# Side-chain changes in a nanobody designed against a bacterial HTH cro/C1-type domain-containing protein

Target, an HTH cro/C1-type domain-containing protein: MKDLNVAIDINKGMLGVINDMNELNFVDGIKTLNKLYGVTLKALARHTGINYSTLRCMCNTEDKCISNANCREAIQNLKVIYISK

Starting nanobody (numbered sequentially along the chain): QVQLQESGGGLVMTGGSLRLSCAVSGRAEGVLLAAWFRQAPGKEREFVSGMNWYDGSTYSADSVKDRFTISRDKTKNTVYLQMNSLKPEDTAVYYCAASLLLSDRRIRRPEQYSYWGQGTQVTVSS

Modelled complex:
């Protein structure tokens, strides 16, 4: 189940990362959420819509592997999940 | 959300030293990269020195690596730039920058940094 009700502030640092993400720093953002803030790659796959194996490849190679448009969509999906509008 | 305030700039003679400070406030706990950039009149902003706050690694431009040292005070959320053996070509506005994203590969790129201070003038006279 997707969590459509983003908690008011689960982690201010994590929200800051998502707010600052763009297509140029996408891989760095994913790695920061995963390695530092402990968001699993499975959760990121669910929340971004990006295939788990693609996310794993990004983290291991630091190659984005998807288009800028797909990155922007993934970031928007993360914002919907984790940041109330 | 992250505010940066530089201080410590001024006028100094060639061969002198200055220590720049950058106070980080707001969501300072989330800062993972901090760096100093500089911009001389008529030139593009260039990387001076940077620090990965997560592991403490430091990086410096070749032109300053033997003379400038970046450091931080974890208890004050402050990053410093110690500048020794100053030369007239070091004259510039120095900017502090911060990022909430972890990236050693992009630490030298101004586009990596979402938060910037207003700058502090350093002038090195002959």
């Amino acid at each position: 189940m997707k969590d459509l009700n983003v908690a008011i502030d689960i982690n201010k640092g994590m929200l800051g990362v998502i707010n600052d993400m763009n297509e140029l720093n996408f891989v760095d953002g994913i790695k920061t959420l995963n390695k530092l803030y402990g968001v699993t790659l499975k959760a990121l796959a669910r929340h971004t819509g990006i295939n788990y194996s693609t996310l794993r490849c990004m983290c291991n190679t630091e190659d984005k592997c998807i288009s800028n448009a797909n990155c922007r969509e993934a970031i928007q999906n993360l914002k919907v999940i984790y940041i109330s509008k | 959300q992250v505010q940066l305030q530089e201080s410590g700039g001024g006028l100094v003679m060639t061969g002198g030293s200055l220590r720049l400070s950058c106070a980080v406030s707001g969501r300072a706990e989330g800062v993972l990269l901090a760096a100093w950039f500089r911009q001389a009149p008529g030139k593009e902003r260039e990387f001076v020195s940077g620090m990965n706050w997560y592991d403490g690694s430091t990086y410096s431009a070749d032109s300053v690596k033997d003379r400038f040292t970046i450091s931080r005070d974890k208890t004050k959320n402050t990053v410093y730039l110690q500048m020794n053996s100053l030369k007239p070509e070091d004259t510039a506005v120095y900017y502090c920058a911060a990022s909430l994203l972890l990236s050693d590969r992009r630490i030298r790129r101004p586009e990596q940094y979402s938060y910037w201070g207003q700058g502090t003038q350093v002038t090195v006279s002959s």

None of these binders was made or assayed, and all structures and effects on binding are computed predictions.

## Arg105Ser

The Arg105Ser mutant scored about level with the starting design, which remained the current lead. In the binder's CDR3, Arg105 had rested against target Glu62 and formed a salt bridge with it. Serine offered a hydrogen bond to the same carboxylate, and the binding pose shifted. The ion pair therefore appeared dispensable in this setting.

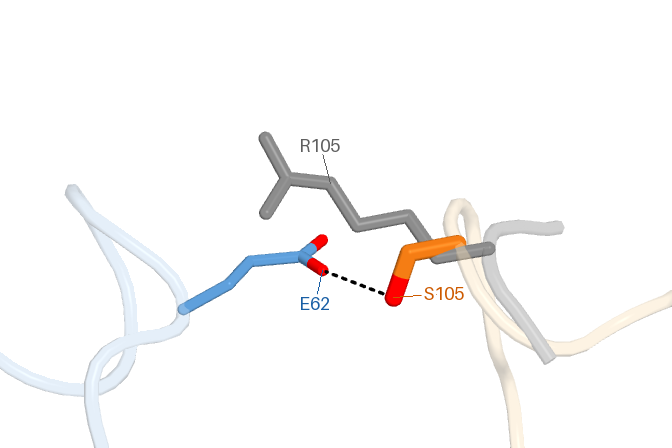
Arg105Ser beside target Glu62, with the old side chain in gray, the new one in orange and target residues in blue. Here and below, any dashes link polar atoms that lie close in one sampled model; the discussion ignores those that don't recur across predictions.

## Leu101Lys

Predicted binding was far weaker with Leu101Lys, and the change was dropped. Leu101 of CDR3 had lain against target Val17, Asn25, Asp28 and Gly29, whereas the lysine mutant could not be placed reliably on the target. Burying a charged amine on this partly nonpolar surface was probably too costly, even with Asp28 nearby.

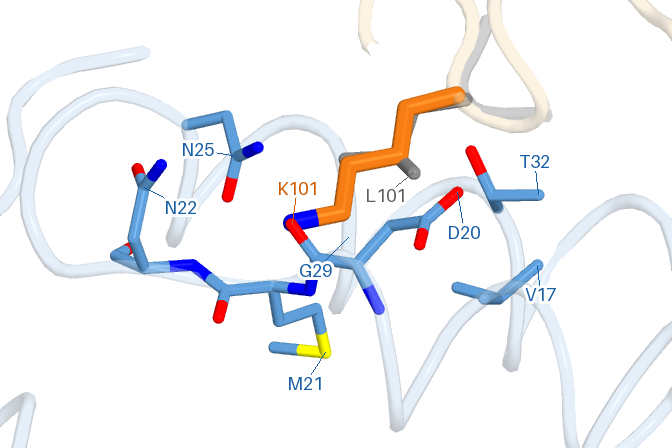
Leu101Lys laid onto the earlier design's pose, with target Val17, Asp20, Met21, Asn25 and Gly29.

## Gly30Phe

Gly30Phe came out far ahead in the prediction and became the current lead. Gly30, in CDR1, had made no lasting contact, but the new ring settled against target Lys12 and Gly13. A helical glycine leaves room for a flat side chain, and the aliphatic stem of lysine supplies nonpolar surface, which plausibly explained the gain. The salt bridge from binder Arg105 to target Glu62 was lost.

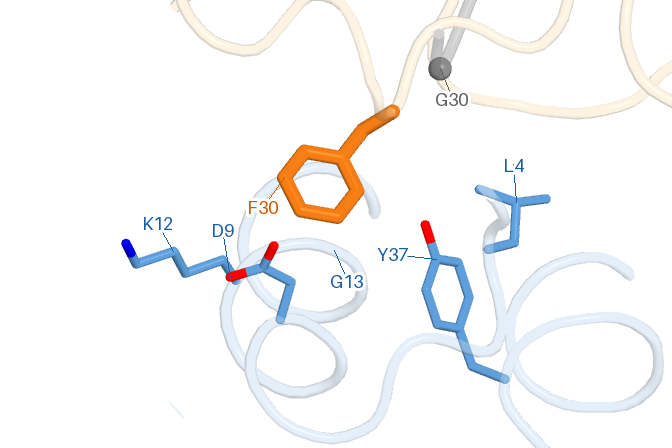
Gly30Phe with target Asp9, Lys12, Gly13 and Tyr37.

## Leu101Ile

The Leu101Ile mutant scored above the current lead and replaced it. Isoleucine kept leucine's contacts with target Val17, Asp28 and Gly29, gave up Asn25, and reached Asp20 and Met21. Elsewhere in the binder, Ser103 drew against target Asp28, and Arg105 formed salt bridges with Asp28 and Glu62. Because the two isomers are similarly hydrophobic, the advantage probably lay in shape, with the β-branched side chain seating the loop better.

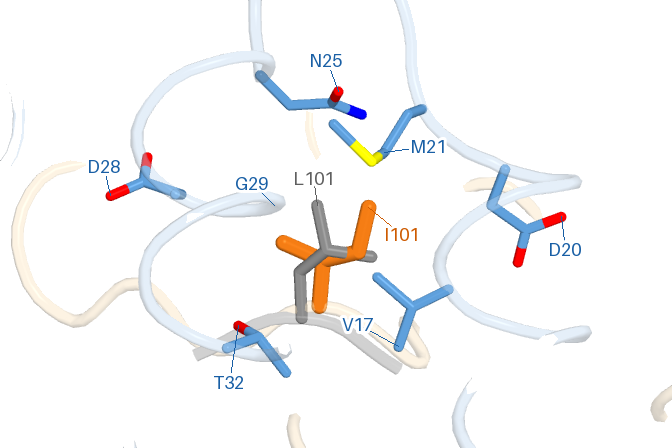
Leu101Ile with target Val17, Asp20, Met21, Asp28 and Gly29.

## Tyr54Trp

Tyr54Trp left predicted binding essentially unchanged and was not kept. Both aromatic residues at this CDR2 position leaned on target Leu36. The larger indole found no further partner, suggesting that extra ring area had little to offer here.

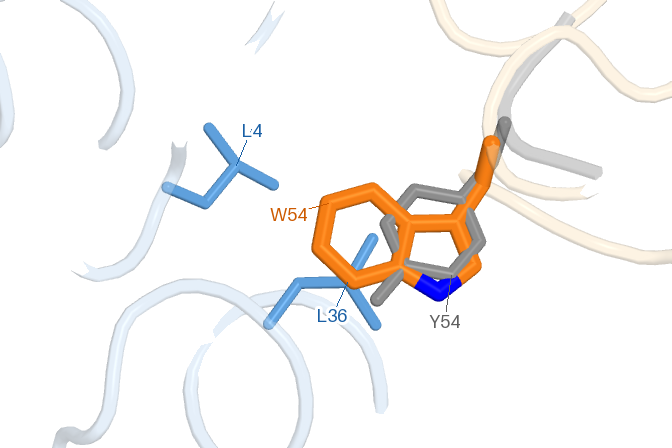
Tyr54Trp near target Leu4 and Leu36.

## Phe30His

With Phe30His, the prediction was about even, and phenylalanine was retained. In the current lead, binder Phe30 covered target Asp9, Lys12 and Gly13. Histidine preserved the packing against Lys12 and Gly13 and made a hydrogen bond to the Asp9 backbone. The site thus seemed to accept a smaller, more polar ring, with the hydrogen bond perhaps offsetting lost nonpolar contact.

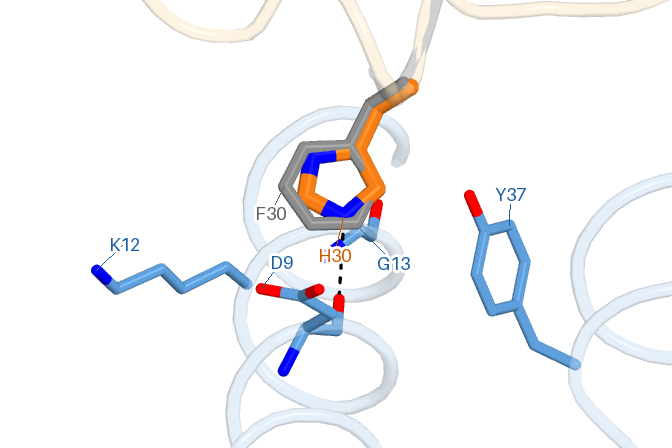
Phe30His with target Asp9, Lys12, Gly13 and Tyr37.

## Leu32Met/Arg105Asp/Glu111Tyr

The Leu32Met/Arg105Asp/Glu111Tyr mutant fell behind in the prediction and was set aside. In CDR1, Leu32 had only grazed target Thr32 and Leu36, while methionine lay against Leu36 and Tyr37. In CDR3, Tyr111 likewise firmed up a marginal contact with target Leu24. Asp105, however, gave up arginine's salt bridges to target Asp28 and Glu62 and put a negative charge near Glu62. Repulsion was a plausible cause, consistent with the earlier tolerance of neutral serine, but the three changes were not separated.

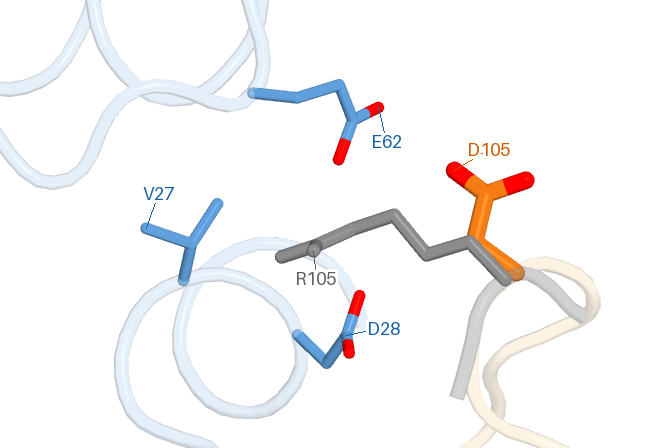
Arg105Asp with target Val27, Asp28 and Glu62.

## Leu100Phe/Ile101Phe/Ser114Ala

Leu100Phe/Ile101Phe/Ser114Ala, all in CDR3, scored far below the current lead and was discarded. Phe100 met target Gly16 as leucine had, Phe101 kept isoleucine's partners and added Asn25, and position 114 stayed at the fringe of target Asp20. Binder Leu102 moved from target Leu36 to Thr32, while Arg105 exchanged its salt bridge to Asp28 for one to Asp63 and a hydrogen bond to the Glu62 backbone. The adjacent rings may have crowded the loop, but the contacts did not account for so large a loss or single out one change.

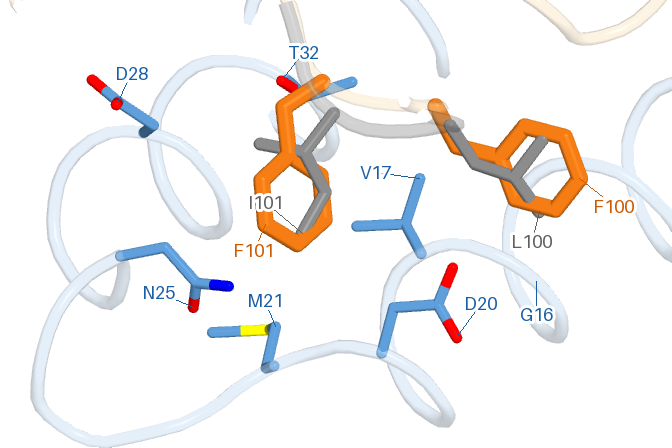
Leu100Phe and Ile101Phe with target Gly16, Val17, Asp20, Met21, Asn25 and Asp28.

## Leu102Met

The prediction barely distinguished Leu102Met from the current lead, so leucine stayed. This CDR3 residue kept its backbone hydrogen bond to target Thr32, while its side-chain contact moved from Leu36 to Thr32. Target Asp28 lost its packing with binder Ser103 and its salt bridge with Arg105. Methionine, flexible and of similar bulk, appeared to be an adequate substitute.

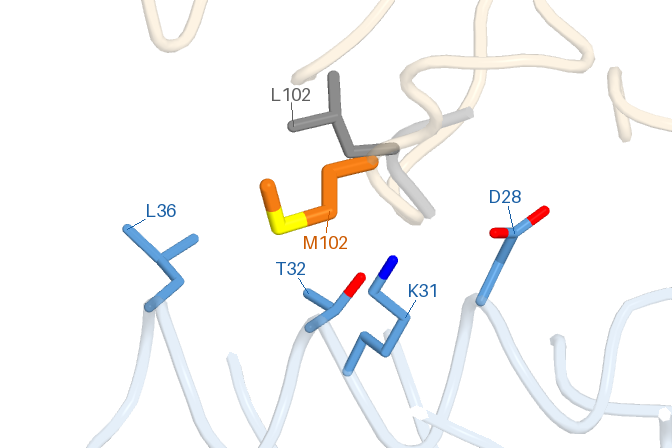
Leu102Met with target Asp28, Lys31, Thr32 and Leu36.

## Ser103His

Ser103His weakened predicted binding and was not carried forward. The CDR3 serine had sat close against target Asp28 and hydrogen-bonded to it, whereas histidine only brushed Asn25 and Asp28. The salt bridge from binder Arg105 to Asp28 also disappeared. A small hydroxyl probably reached the carboxylate from a position that an imidazole could not occupy.

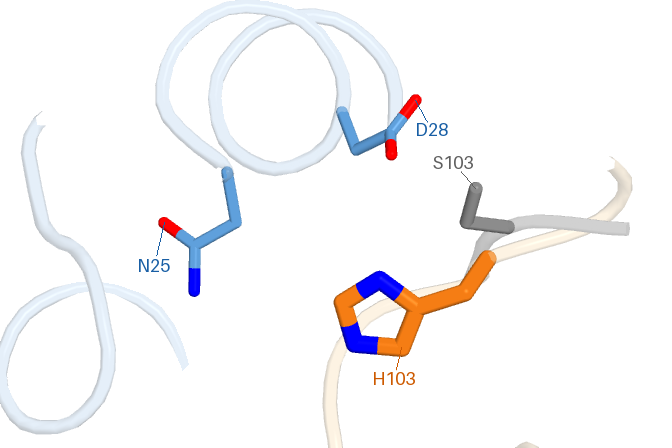
Ser103His with target Asn25 and Asp28.

## Leu102Val

Leu102Val scored below the current lead, which was retained. Valine preserved both the backbone hydrogen bond to target Thr32 and the contact with Leu36. Binder Arg105 lost its salt bridge to target Asp28, but that had also happened with Met102 at no evident cost. The contacts thus left the decline unexplained, although a shorter, β-branched residue may have fitted less closely.

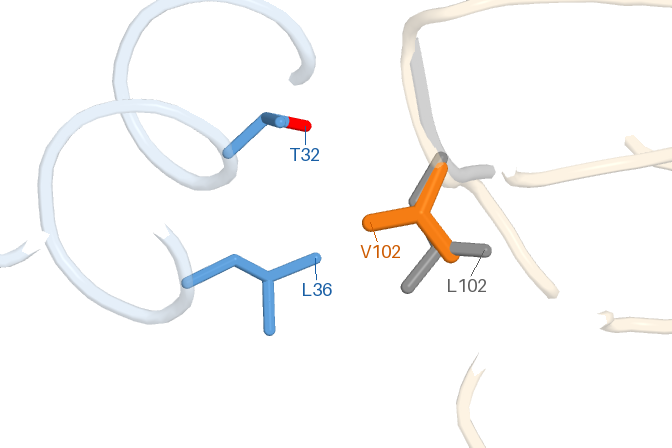
Leu102Val with target Thr32 and Leu36.

## Ile101Gln

The Ile101Gln mutant came out far behind in the prediction and was abandoned. Glutamine hydrogen-bonded to the backbone of target Val17 and touched Val17, Asn25 and Gly29, but lost isoleucine's contacts with Asp20, Met21 and Asp28. Binder Leu102 left target Leu36, and Ser103 and Arg105 loosened their hold on Asp28, although Arg106 gained a salt bridge and a hydrogen bond with Glu62. Even an uncharged polar group seemed a poor exchange for hydrophobic packing here.

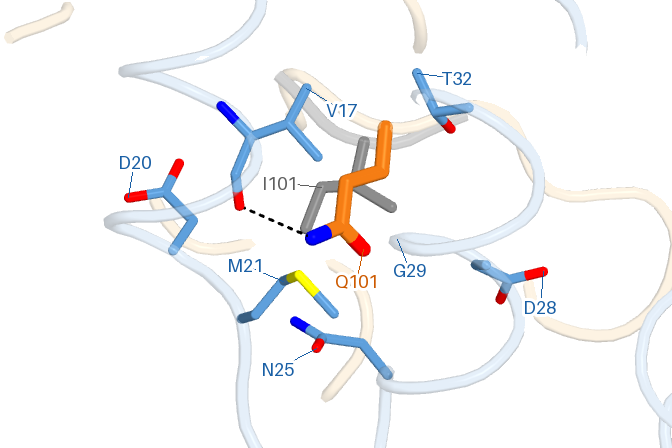
Ile101Gln with target Val17, Asp20, Met21, Asn25, Asp28 and Gly29.

## Phe30Tyr/Ile101Leu/Leu102Arg

For Phe30Tyr/Ile101Leu/Leu102Arg, predicted binding was comparable to that of the current lead, and none of the changes was adopted. Tyr30 stayed against target Lys12 and Gly13, reached Ile8 and hydrogen-bonded to the Asp9 backbone. Leu101 regained target Asn25 but left Asp20 and Met21. Arg102 kept the backbone hydrogen bond and lay along target Thr32 and Leu36, presumably using its aliphatic stem.

Salt bridges formed from binder Lys74 to target Asp3 and from binder Asp104 to target Lys31, though Asp104 also approached the like-charged Glu62. Binder Arg105 lost its salt bridges, and Ser103 its packing against Asp28. Since leucine had earlier scored below isoleucine at 101, the other changes may have compensated, but neither was examined alone.

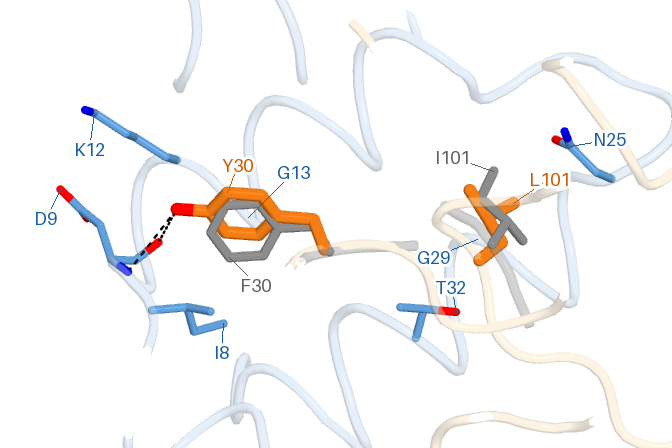
Phe30Tyr and Ile101Leu with target Ile8, Asp9, Lys12, Gly13, Asn25 and Gly29.

## Ile101Asp

Ile101Asp gave far weaker predicted binding, and isoleucine was kept. The model found no dependable binding arrangement for this mutant. In isoleucine's place, a carboxylate would have faced target Val17 and Met21 while flanked by Asp20 and Asp28, probably incurring both desolvation and repulsion.

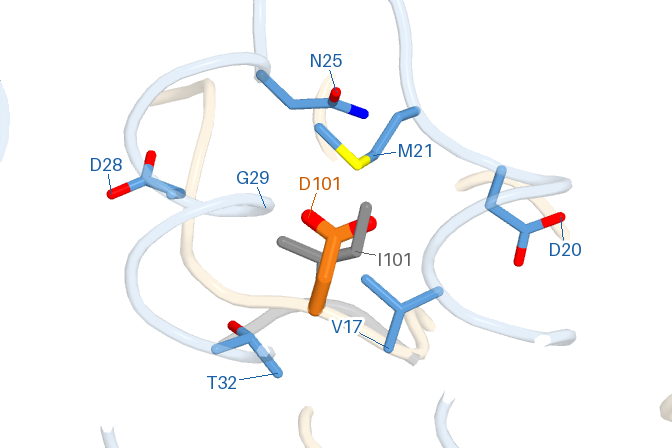
Ile101Asp laid onto the earlier design's pose, with target Val17, Asp20, Met21 and Asp28.

## Trp53Leu/Tyr54Val/Gln112Leu

Trp53Leu/Tyr54Val/Gln112Leu came out ahead in the prediction and became the current lead. In CDR2, position 53 had no persistent target contact before or after, and Val54 gave up tyrosine's contact with target Leu36. In CDR3, Leu112 only skirted target Asn25 and Asp28, as glutamine had. Binder Ile101 gained contact with Asn25, while Leu102 lost Leu36. These contacts did not explain the improvement, which may have reflected loop conformation and could not be assigned to any one change.

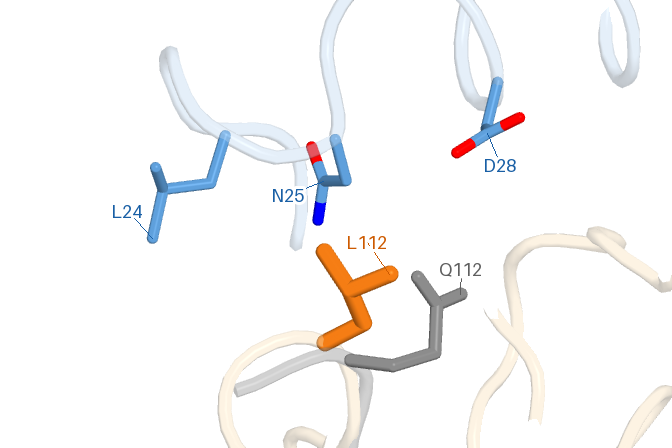
Gln112Leu with target Leu24, Asn25 and Asp28.

## Ile101Glu

The Ile101Glu mutant scored far below the current lead and was rejected. Isoleucine had spanned target Val17, Asp20, Met21, Asn25, Asp28 and Gly29, but with glutamate the binder's placement became uncertain. As with aspartate, a buried negative charge near the target's own carboxylates was the likely problem, and the longer side chain brought no rescue.

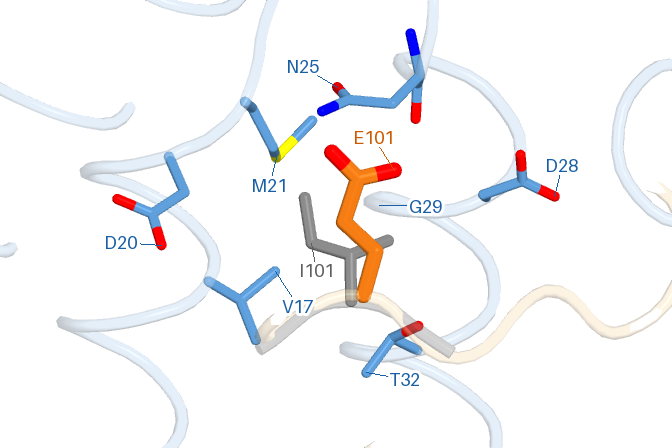
Ile101Glu laid onto the earlier design's pose, with target Val17, Asp20, Met21, Asn25, Asp28 and Gly29.

## Final design and the preferences of the target

The best design carried Gly30Phe/Trp53Leu/Tyr54Val/Leu101Ile/Gln112Leu. It scored far above the starting nanobody, and its interface was modelled with confidence.

Final sequence: QVQLQESGGGLVMTGGSLRLSCAVSGRAEFVLLAAWFRQAPGKEREFVSGMNLVDGSTYSADSVKDRFTISRDKTKNTVYLQMNSLKPEDTAVYYCAASLILSDRRIRRPELYSYWGQGTQVTVSS

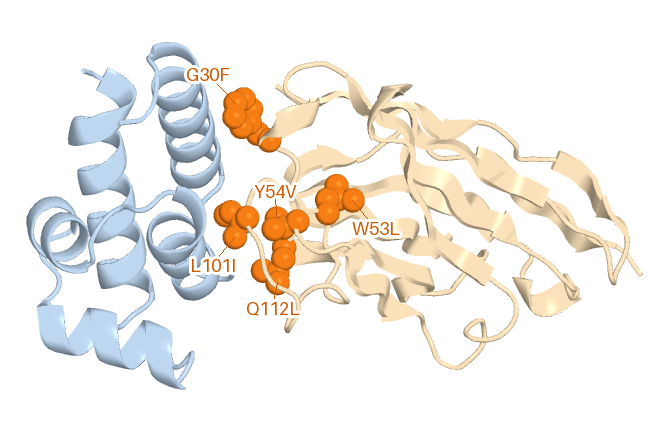
The final complex, with the target in pale blue, the binder in pale orange and side chains that differ from the start as orange spheres.

The predictions favored an interface carried by CDR3 and CDR1. Binder position 101 called for a branched aliphatic side chain, preferably isoleucine, against target Val17, Met21, Gly29 and their neighbors. Position 30 wanted a flat ring over target Lys12 and Gly13, with phenylalanine and histidine serving about equally. Position 102, whose backbone bonded to target Thr32, accepted leucine or methionine, and a small serine at 103 suited target Asp28.

Around these, binder Arg106 paired with target Asp28 and Glu62, and Arg105 with Glu62, although serine had been tolerated at 105. Further support came from binder Arg27 at target Lys12, Leu32 at Leu36, Leu100 at Gly16, Glu111 at Leu24 and Tyr115 at Asp20, none of which was varied on its own. An aromatic residue at binder position 54 was not required.

The predictions argued most strongly against charged or polar residues at 101, and also against valine at 102 and histidine at 103. An acid at 105 and paired phenylalanines at 100 and 101 were disfavored less certainly, having appeared only alongside other changes.